# Mutating a minibinder against a YqcC-like protein

The target was a YqcC-like domain-containing protein from Pseudoalteromonas.

Target sequence: MNSELLIQLDELETCLKATGLWQDEPISAKALTSTEPFCCDTMTFAQWLQFVFLGKMRTMVESGEALPENMAIAPMAEMVLSEHLYFNAVHQCLKNLDNTIAKSA

Starting binder sequence: SLPGETPEERRDRVAVRNARIIAKISTFVLKYFIPDEESIRGYARKLRDLIRKAAEGLSEEAREKLREILRGFFRKVDEIIREKRQ

Predicted complex (target, then binder):
Amino acid sequence: MNSELLIQLDELETCLKATGLWQDEPISAKALTSTEPFCCDTMTFAQWLQFVFLGKMRTMVESGEALPENMAIAPMAEMVLSEHLYFNAVHQCLKNLDNTIAKSA
Amino acid sequence: SLPGETPEERRDRVAVRNARIIAKISTFVLKYFIPDEESIRGYARKLRDLIRKAAEGLSEEAREKLREILRGFFRKVDEIIREKRQ
């Protein structure tokens, strides 16, 4: 199990909460069944990070399966979140994840 | 924006950059997050439609770059599907 990635995923959750991008209300089960890219028909990118990305990444890391070879989550956030007041903090958390994934390749 | 870049040139450059980013992270999502072939192909078609819509109003040079990005993306989709069948 890669504890560095789990720590970084926890840091992302903390960052989303601190920046006001974390939603306390649950998302509907129907929203999670979306087949659109990033569930873009049912949620924002911040919601996708919270309700889809974090959980699946934690499961994948905890299962001990081979880590992803590449990920471009920080550039994606730059495209869709760059106008948020506290974007830099979230972006740094995502860059850390991208970098750790790239080192394990 | 780049020095001397017109608003139209900036629009082209940003659209192409965004398409490259979307294609790269979509490959990651399809490989690790979406297990079944039907859902993978559905996602890929919707991404294609999104990029084609974003291409409206761009120069022909930018449109050709977007078509190249899509061709590369669909080659990766085919690879992912083959790997999952094994």

All structures were computer models, and every effect on binding was predicted from them rather than measured.

## I22L and F28S

The first variant carried I22L and F28S in the binder's first helix. The starting design could not be placed reliably on the target, so neither old residue had assignable contacts. For binding to the target, the pair was predicted to be beneficial, and the variant became the incumbent, the best design so far and the parent of the next.

L22 lay against target M76 and M79, while S28 touched target M71 and hydrogen-bonded to the backbone of N70. Leucine plausibly suited the nonpolar methionines and serine the exposed loop backbone, but their contributions could not be separated.

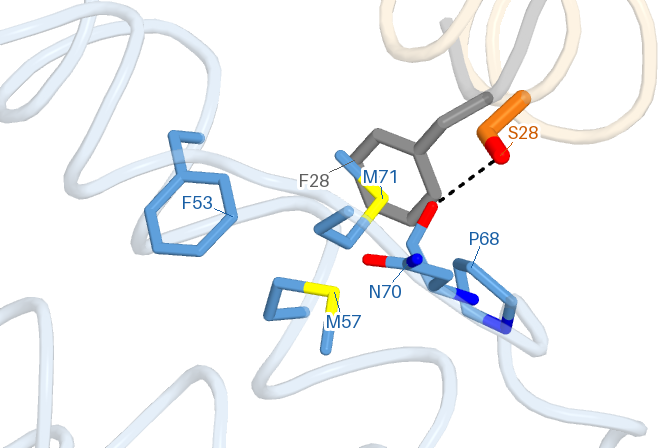
F28S is shown with the old side chain in gray, the new in orange, and target F53, M57, P68, N70 and M71 in blue. Only one of the repeated predictions is pictured each time, with dashes for its possible hydrogen bonds; the description keeps to bonds found in a majority of the models.

## L22V and I25F

L22V shortened the side chain touching target M76 and M79, and I25F enlarged one that met target F38, M71, I73 and M76. In this variant, predicted recognition of the target was better, and both mutations were carried forward.

F25 kept the isoleucine's partners and also reached target F45 and W48. V22 retained both methionines and added target F38, which binder V29 now touched too. The likeliest source of the gain was the phenyl ring filling an aromatic pocket, although V22 may have contributed.

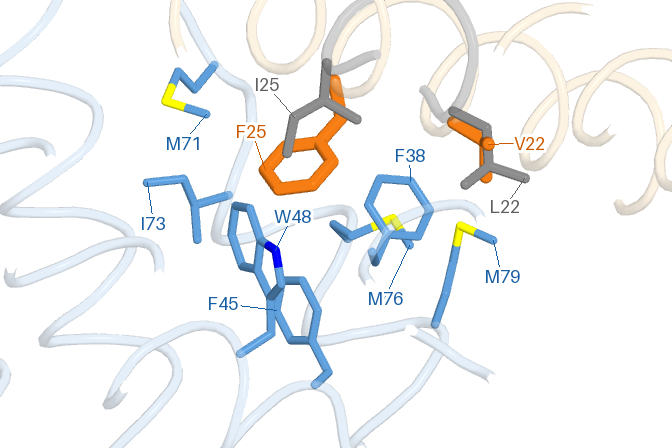
I25F and L22V are shown with target F38, F45, W48, M71, I73, M76 and M79.

## K24R and S28F

K24R replaced a first-helix lysine lying against target N70 and A72, and S28F replaced the serine that engaged target N70 and M71. With both made, the binder was expected to grip the target about as tightly as the incumbent, which was retained.

R24 touched only target A72. F28 gave up the hydrogen bond and rested against target F53, P68 and M71, while binder F25 lost M71. New nonpolar packing may have roughly repaid these losses.

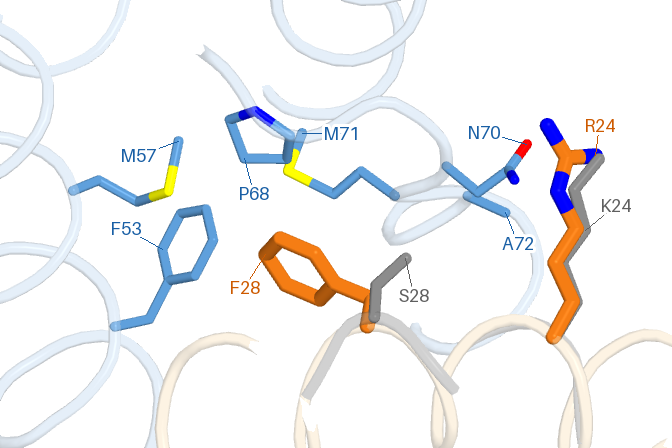
S28F and K24R are shown with target F53, M57, P68, N70, M71 and A72.

## F25I and Y32M

F25I removed the ring that met target F38, F45 and W48. Y32M replaced a first-helix tyrosine that touched target M60, A66, L67 and P68 and hydrogen-bonded to the L67 backbone. For predicted binding, the pair was very harmful, and it was discarded.

The variant had no dependable binding position. Losing two aromatic side chains probably removed much of the helix's grip, but this variant alone could not apportion the damage.

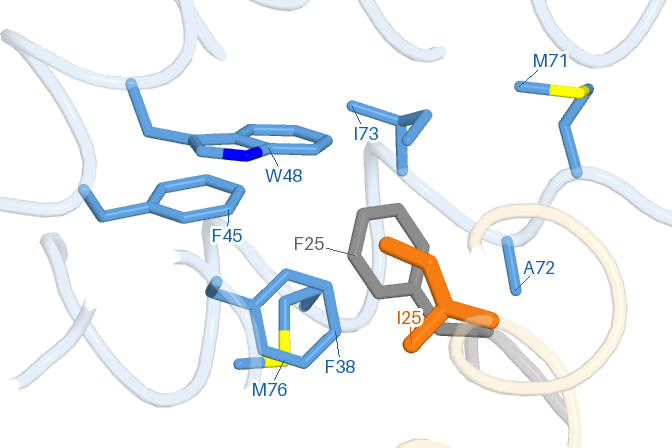
F25I is shown among target F38, F45, W48, M71, I73 and M76.

## I51K and K65E

I51K in the binder's second helix and K65E in its third changed residues with no lasting target contact. Modelled recognition of the target was poorer, and the incumbent stood.

Neither new residue engaged the target, and although binder R17 gained a salt bridge to target E78, the contacts did not explain the decline. A charge in place of nonpolar I51 might have disturbed the binder's own packing.

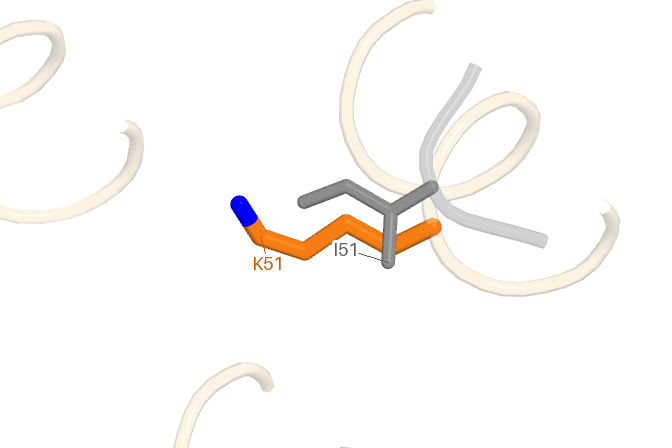
I51K is shown with no target residue near enough to be drawn.

## N18M and K24L

N18M and K24L put nonpolar side chains in the first helix, where N18 had touched target M79 and K24 had touched target N70 and A72. Once they were made, the predicted grip was about as tight as the incumbent's, and neither was kept.

M18 still met target M79, and L24 met only A72. The salt bridge from binder R17 to target E78 appeared again, while binder V22 lost target F38. The added hydrophobicity found no new partners, which may be why it brought no benefit.

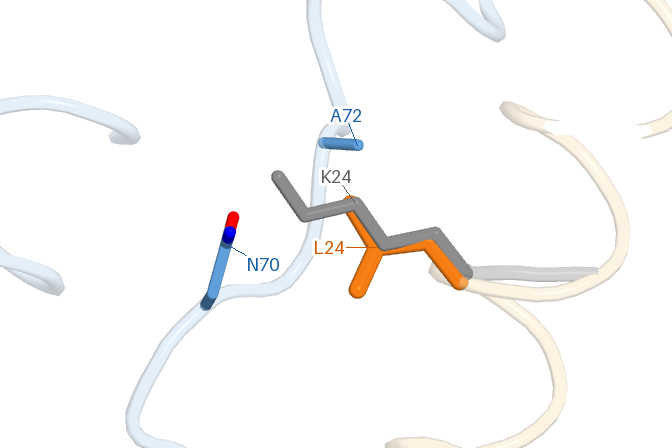
K24L is shown beside target N70 and A72.

## K24E and Y43F

K24E reversed the charge beside target N70 and A72, and Y43F removed the hydroxyl from a second-helix tyrosine resting on target P37 and F38. For computed binding, the pair was inconsequential, and the incumbent remained.

F43 kept both partners, whereas E24 made no persistent contact. Binder Y32 also lost target A66 and its hydrogen bond to L67. Neither the charge at binder position 24 nor the hydroxyl at 43 appeared essential.

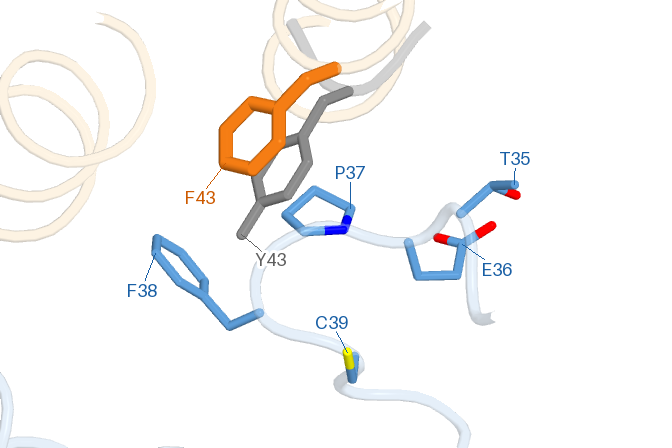
Y43F is shown against target T35, E36, P37, F38 and C39.

## N18I and K46F

N18I altered the contact with target M79. K46F replaced a second-helix lysine that hydrogen-bonded to target T35, including its backbone, lay along E36 and P37, and formed a salt bridge with E36. In this variant, predicted recognition was far poorer, and it was set aside.

I18 still touched target M79, but F46 made no stable contact, and binder V22 and Y32 each lost some packing. A phenyl ring cannot supply lysine's charge or hydrogen bonds. Since position 18 had tolerated methionine, K46F was the likelier cause, though it was not tested alone.

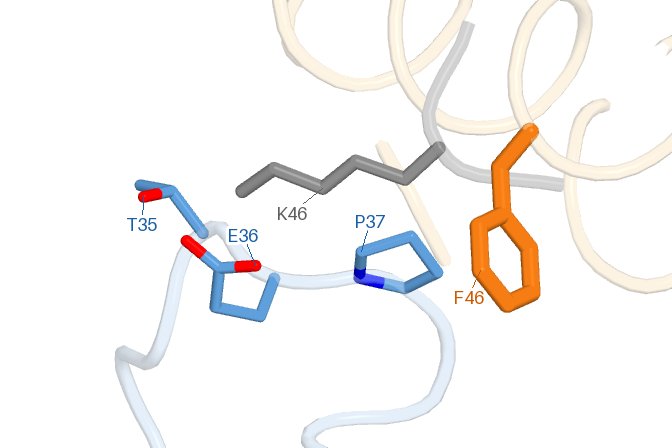
K46F is shown with target T35, E36 and P37.

## V22L and Y43L

V22L restored leucine where valine had touched target F38, M76 and M79, and Y43L replaced the ring lying on target P37 and F38. With these mutations, the binder was predicted to grip more tightly than the incumbent, and it took over that role.

L22 met target F38 and M76, and L43 met E36 and P37. The smaller residue at 43 may have fitted this target loop better. Improvements had now accompanied both directions of the leucine and valine exchange at 22, leaving that position's preference unclear.

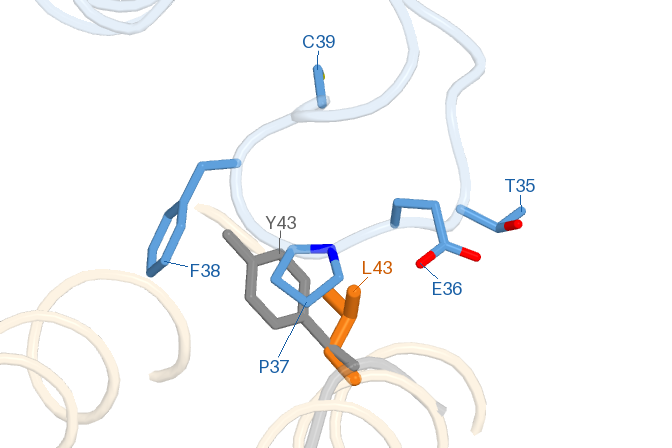
Y43L is shown beside target T35, E36, P37, F38 and C39.

## F25I and G42Q

F25I replaced the ring contacting target F38, F45, W48, M71 and M76, while G42Q changed a second-helix glycine with no regular target partner. For binding, the combination was predicted to be severely harmful, and it was dropped.

No trustworthy complex emerged. This second collapse with F25I, now with binder Y32 present, pointed toward position 25, although an effect of the glutamine could not be excluded.

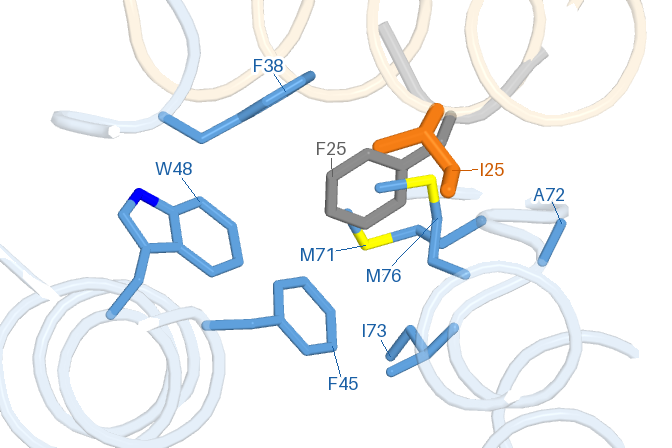
F25I is shown with the variant laid onto the earlier design's pose, among target F38, F45, W48, M71, I73 and M76.

## L43Y and L50M

In the second helix, L43Y replaced the leucine touching target E36 and P37, and L50M replaced one with no sustained target contact. Predicted recognition was intact but no better, so the incumbent stayed.

Y43 and M50 both touched target P37. Elsewhere, gains such as binder F25 reaching target I73 came with losses such as the bond from binder K46 to the target T35 backbone. The mutations may each have been neutral, or their effects may have cancelled.

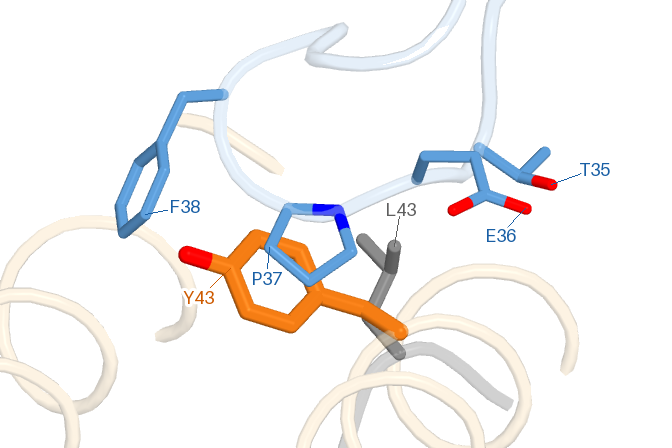
L43Y is shown with target T35, E36, P37 and F38.

## F25D and Y32F

F25D put a carboxylate in place of the ring in the target's aromatic pocket. Y32F removed the hydroxyl from the tyrosine that touched target M60 and A66 to P68 and bonded to the L67 backbone. The resulting binder was expected to grip far more loosely than the incumbent and was not retained.

Its placement on the target was uncertain. Burying a charge among nonpolar residues is costly, so F25D probably dominated, particularly as the Y32 hydrogen bond had earlier been lost without evident penalty.

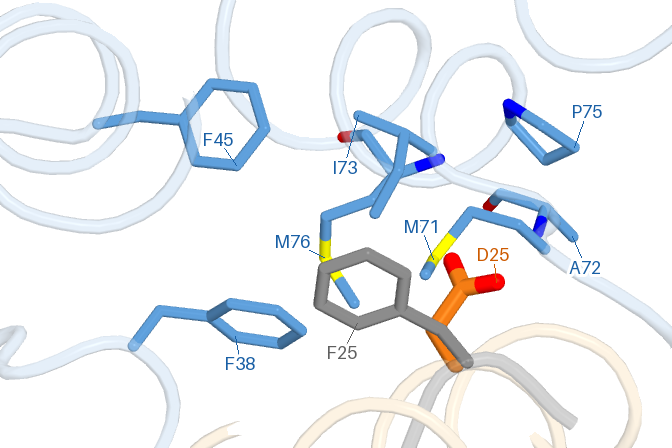
F25D is shown among target F38, F45, M71, I73, P75 and M76.

## S28F and L43Y

S28F replaced the serine that bonded to the target N70 backbone and touched M71, and L43Y replaced the leucine on target E36 and P37. For modelled binding, the pair was harmful, and the incumbent was unchanged.

F28 met target F53, P68 and M71, and Y43 met P37 and F38. Binder F25 lost target M71, and binder Y32 lost target A66 and its bond to L67. Each mutation had appeared in a neutral variant, so the cost seemed to depend on context. One possibility was that tyrosine carried a penalty that M50 had previously offset.

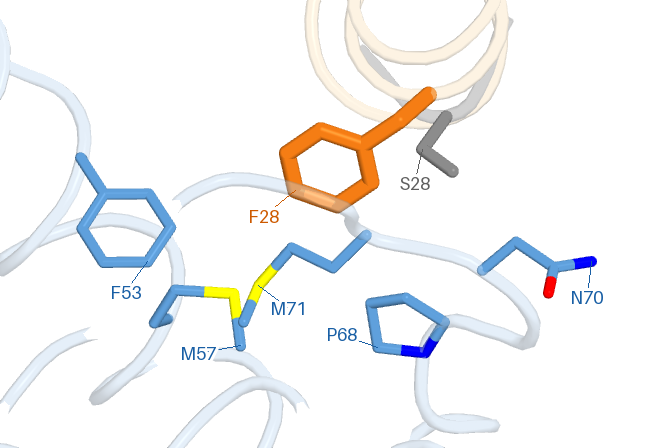
S28F is shown with target F53, M57, P68, N70 and M71.

## K24R and F25I

K24R changed the lysine beside target N70 and A72, and F25I changed its neighbor, which reached target F38, F45 and W48. In this variant, computed recognition was much poorer, and neither mutation was adopted.

Once more, no reliable binding arrangement was found. Because R24 had been tolerated earlier, this was the clearest indication that isoleucine could not substitute for the ring at 25.

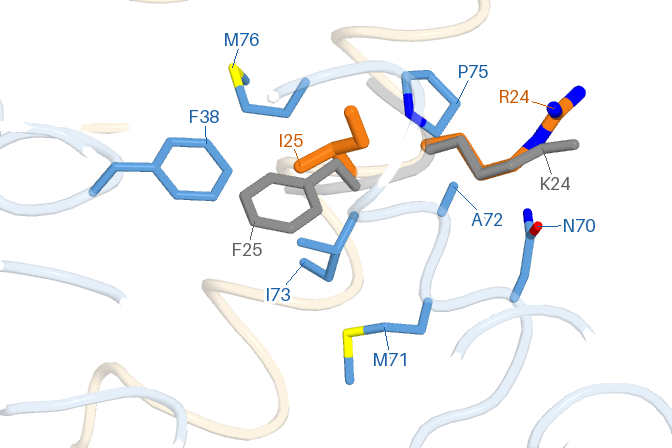
F25I and K24R are shown with target F38, N70, M71, A72, I73, P75 and M76.

## S28Q and L50M

S28Q lengthened the polar residue that engaged target N70 and M71, and L50M replaced a leucine lacking a consistent target partner. Once both were made, the binder was predicted to hold the target more tightly, and it became the incumbent.

Q28 hydrogen-bonded to the backbone of target E69 and lay against N70 and M71, while M50 reached target P37. Binder F25 regained target I73, and binder F33 exchanged target M71 for W48. Glutamine's reach probably let it combine bonding with packing, though methionine could have shared the credit.

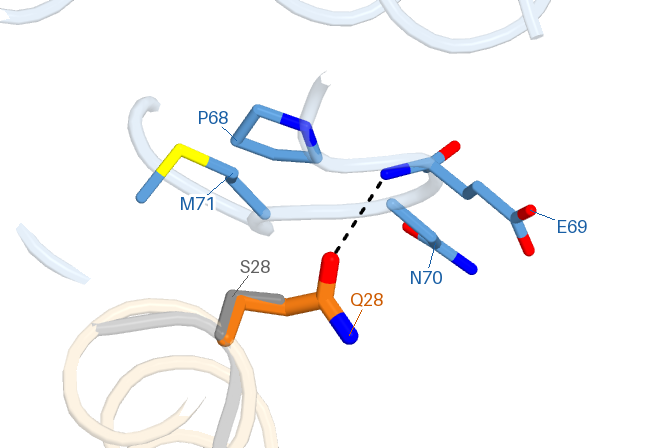
S28Q is shown beside target P68, E69, N70 and M71.

## Q28F and M50K

Q28F replaced the glutamine bonded to the target E69 backbone, and M50K put a charge where methionine touched target P37. For predicted binding, the pair was strongly harmful, and it was rejected.

F28 again met target F53, P68 and M71, as binder F25 lost target M71 and binder Y32 lost target A66 and its bond to L67. K50 still touched target P37. Earlier F28 variants had suffered less or not at all, so the large drop may have reflected glutamine's greater value than serine, a poorly accommodated lysine, or both.

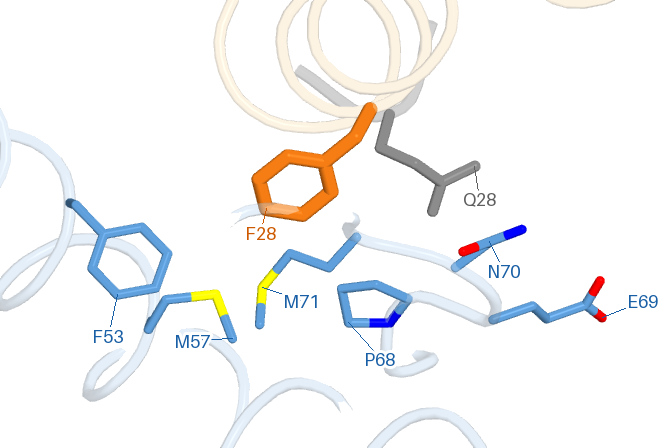
Q28F is shown with target F53, M57, P68, E69, N70 and M71.

## I22L, I25F, F28Q, Y43L and L50M together

The best design overall was the S28Q and L50M variant. It differed from the start at five positions and was predicted to bind far better, with a confidently modelled interface.

Final binder sequence: SLPGETPEERRDRVAVRNARILAKFSTQVLKYFIPDEESIRGLARKLRDMIRKAAEGLSEEAREKLREILRGFFRKVDEIIREKRQ

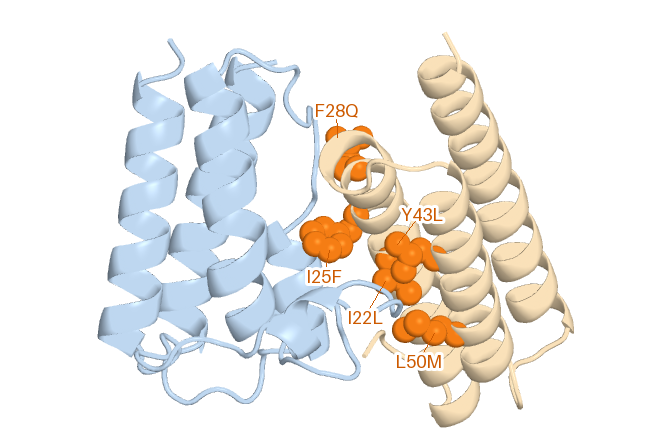
The final complex is shown with the target in pale blue, the binder in pale orange, and side chains that differ from the start as orange spheres.

The predictions favored a nonpolar face on the binder's first helix, centered on F25 in the pocket formed by target F38, F45, W48, M71, I73 and M76. Binder I21, L22, V29, Y32 and F33 extended that face, though their individual preferences were not established. At binder position 28, the favored designs had a polar side chain able to bond to the target's loop backbone, with glutamine in the best. Position 24 tolerated varied chemistry.

On the second helix, the predictions favored lysine at 46 facing target T35 and E36, with nonpolar L43, L47 and M50 around target P37. They argued most consistently against isoleucine or aspartate at 25. With less certainty, because mutations came in pairs, they also disfavored phenylalanine at 46 or 28 and lysine at 50 or 51.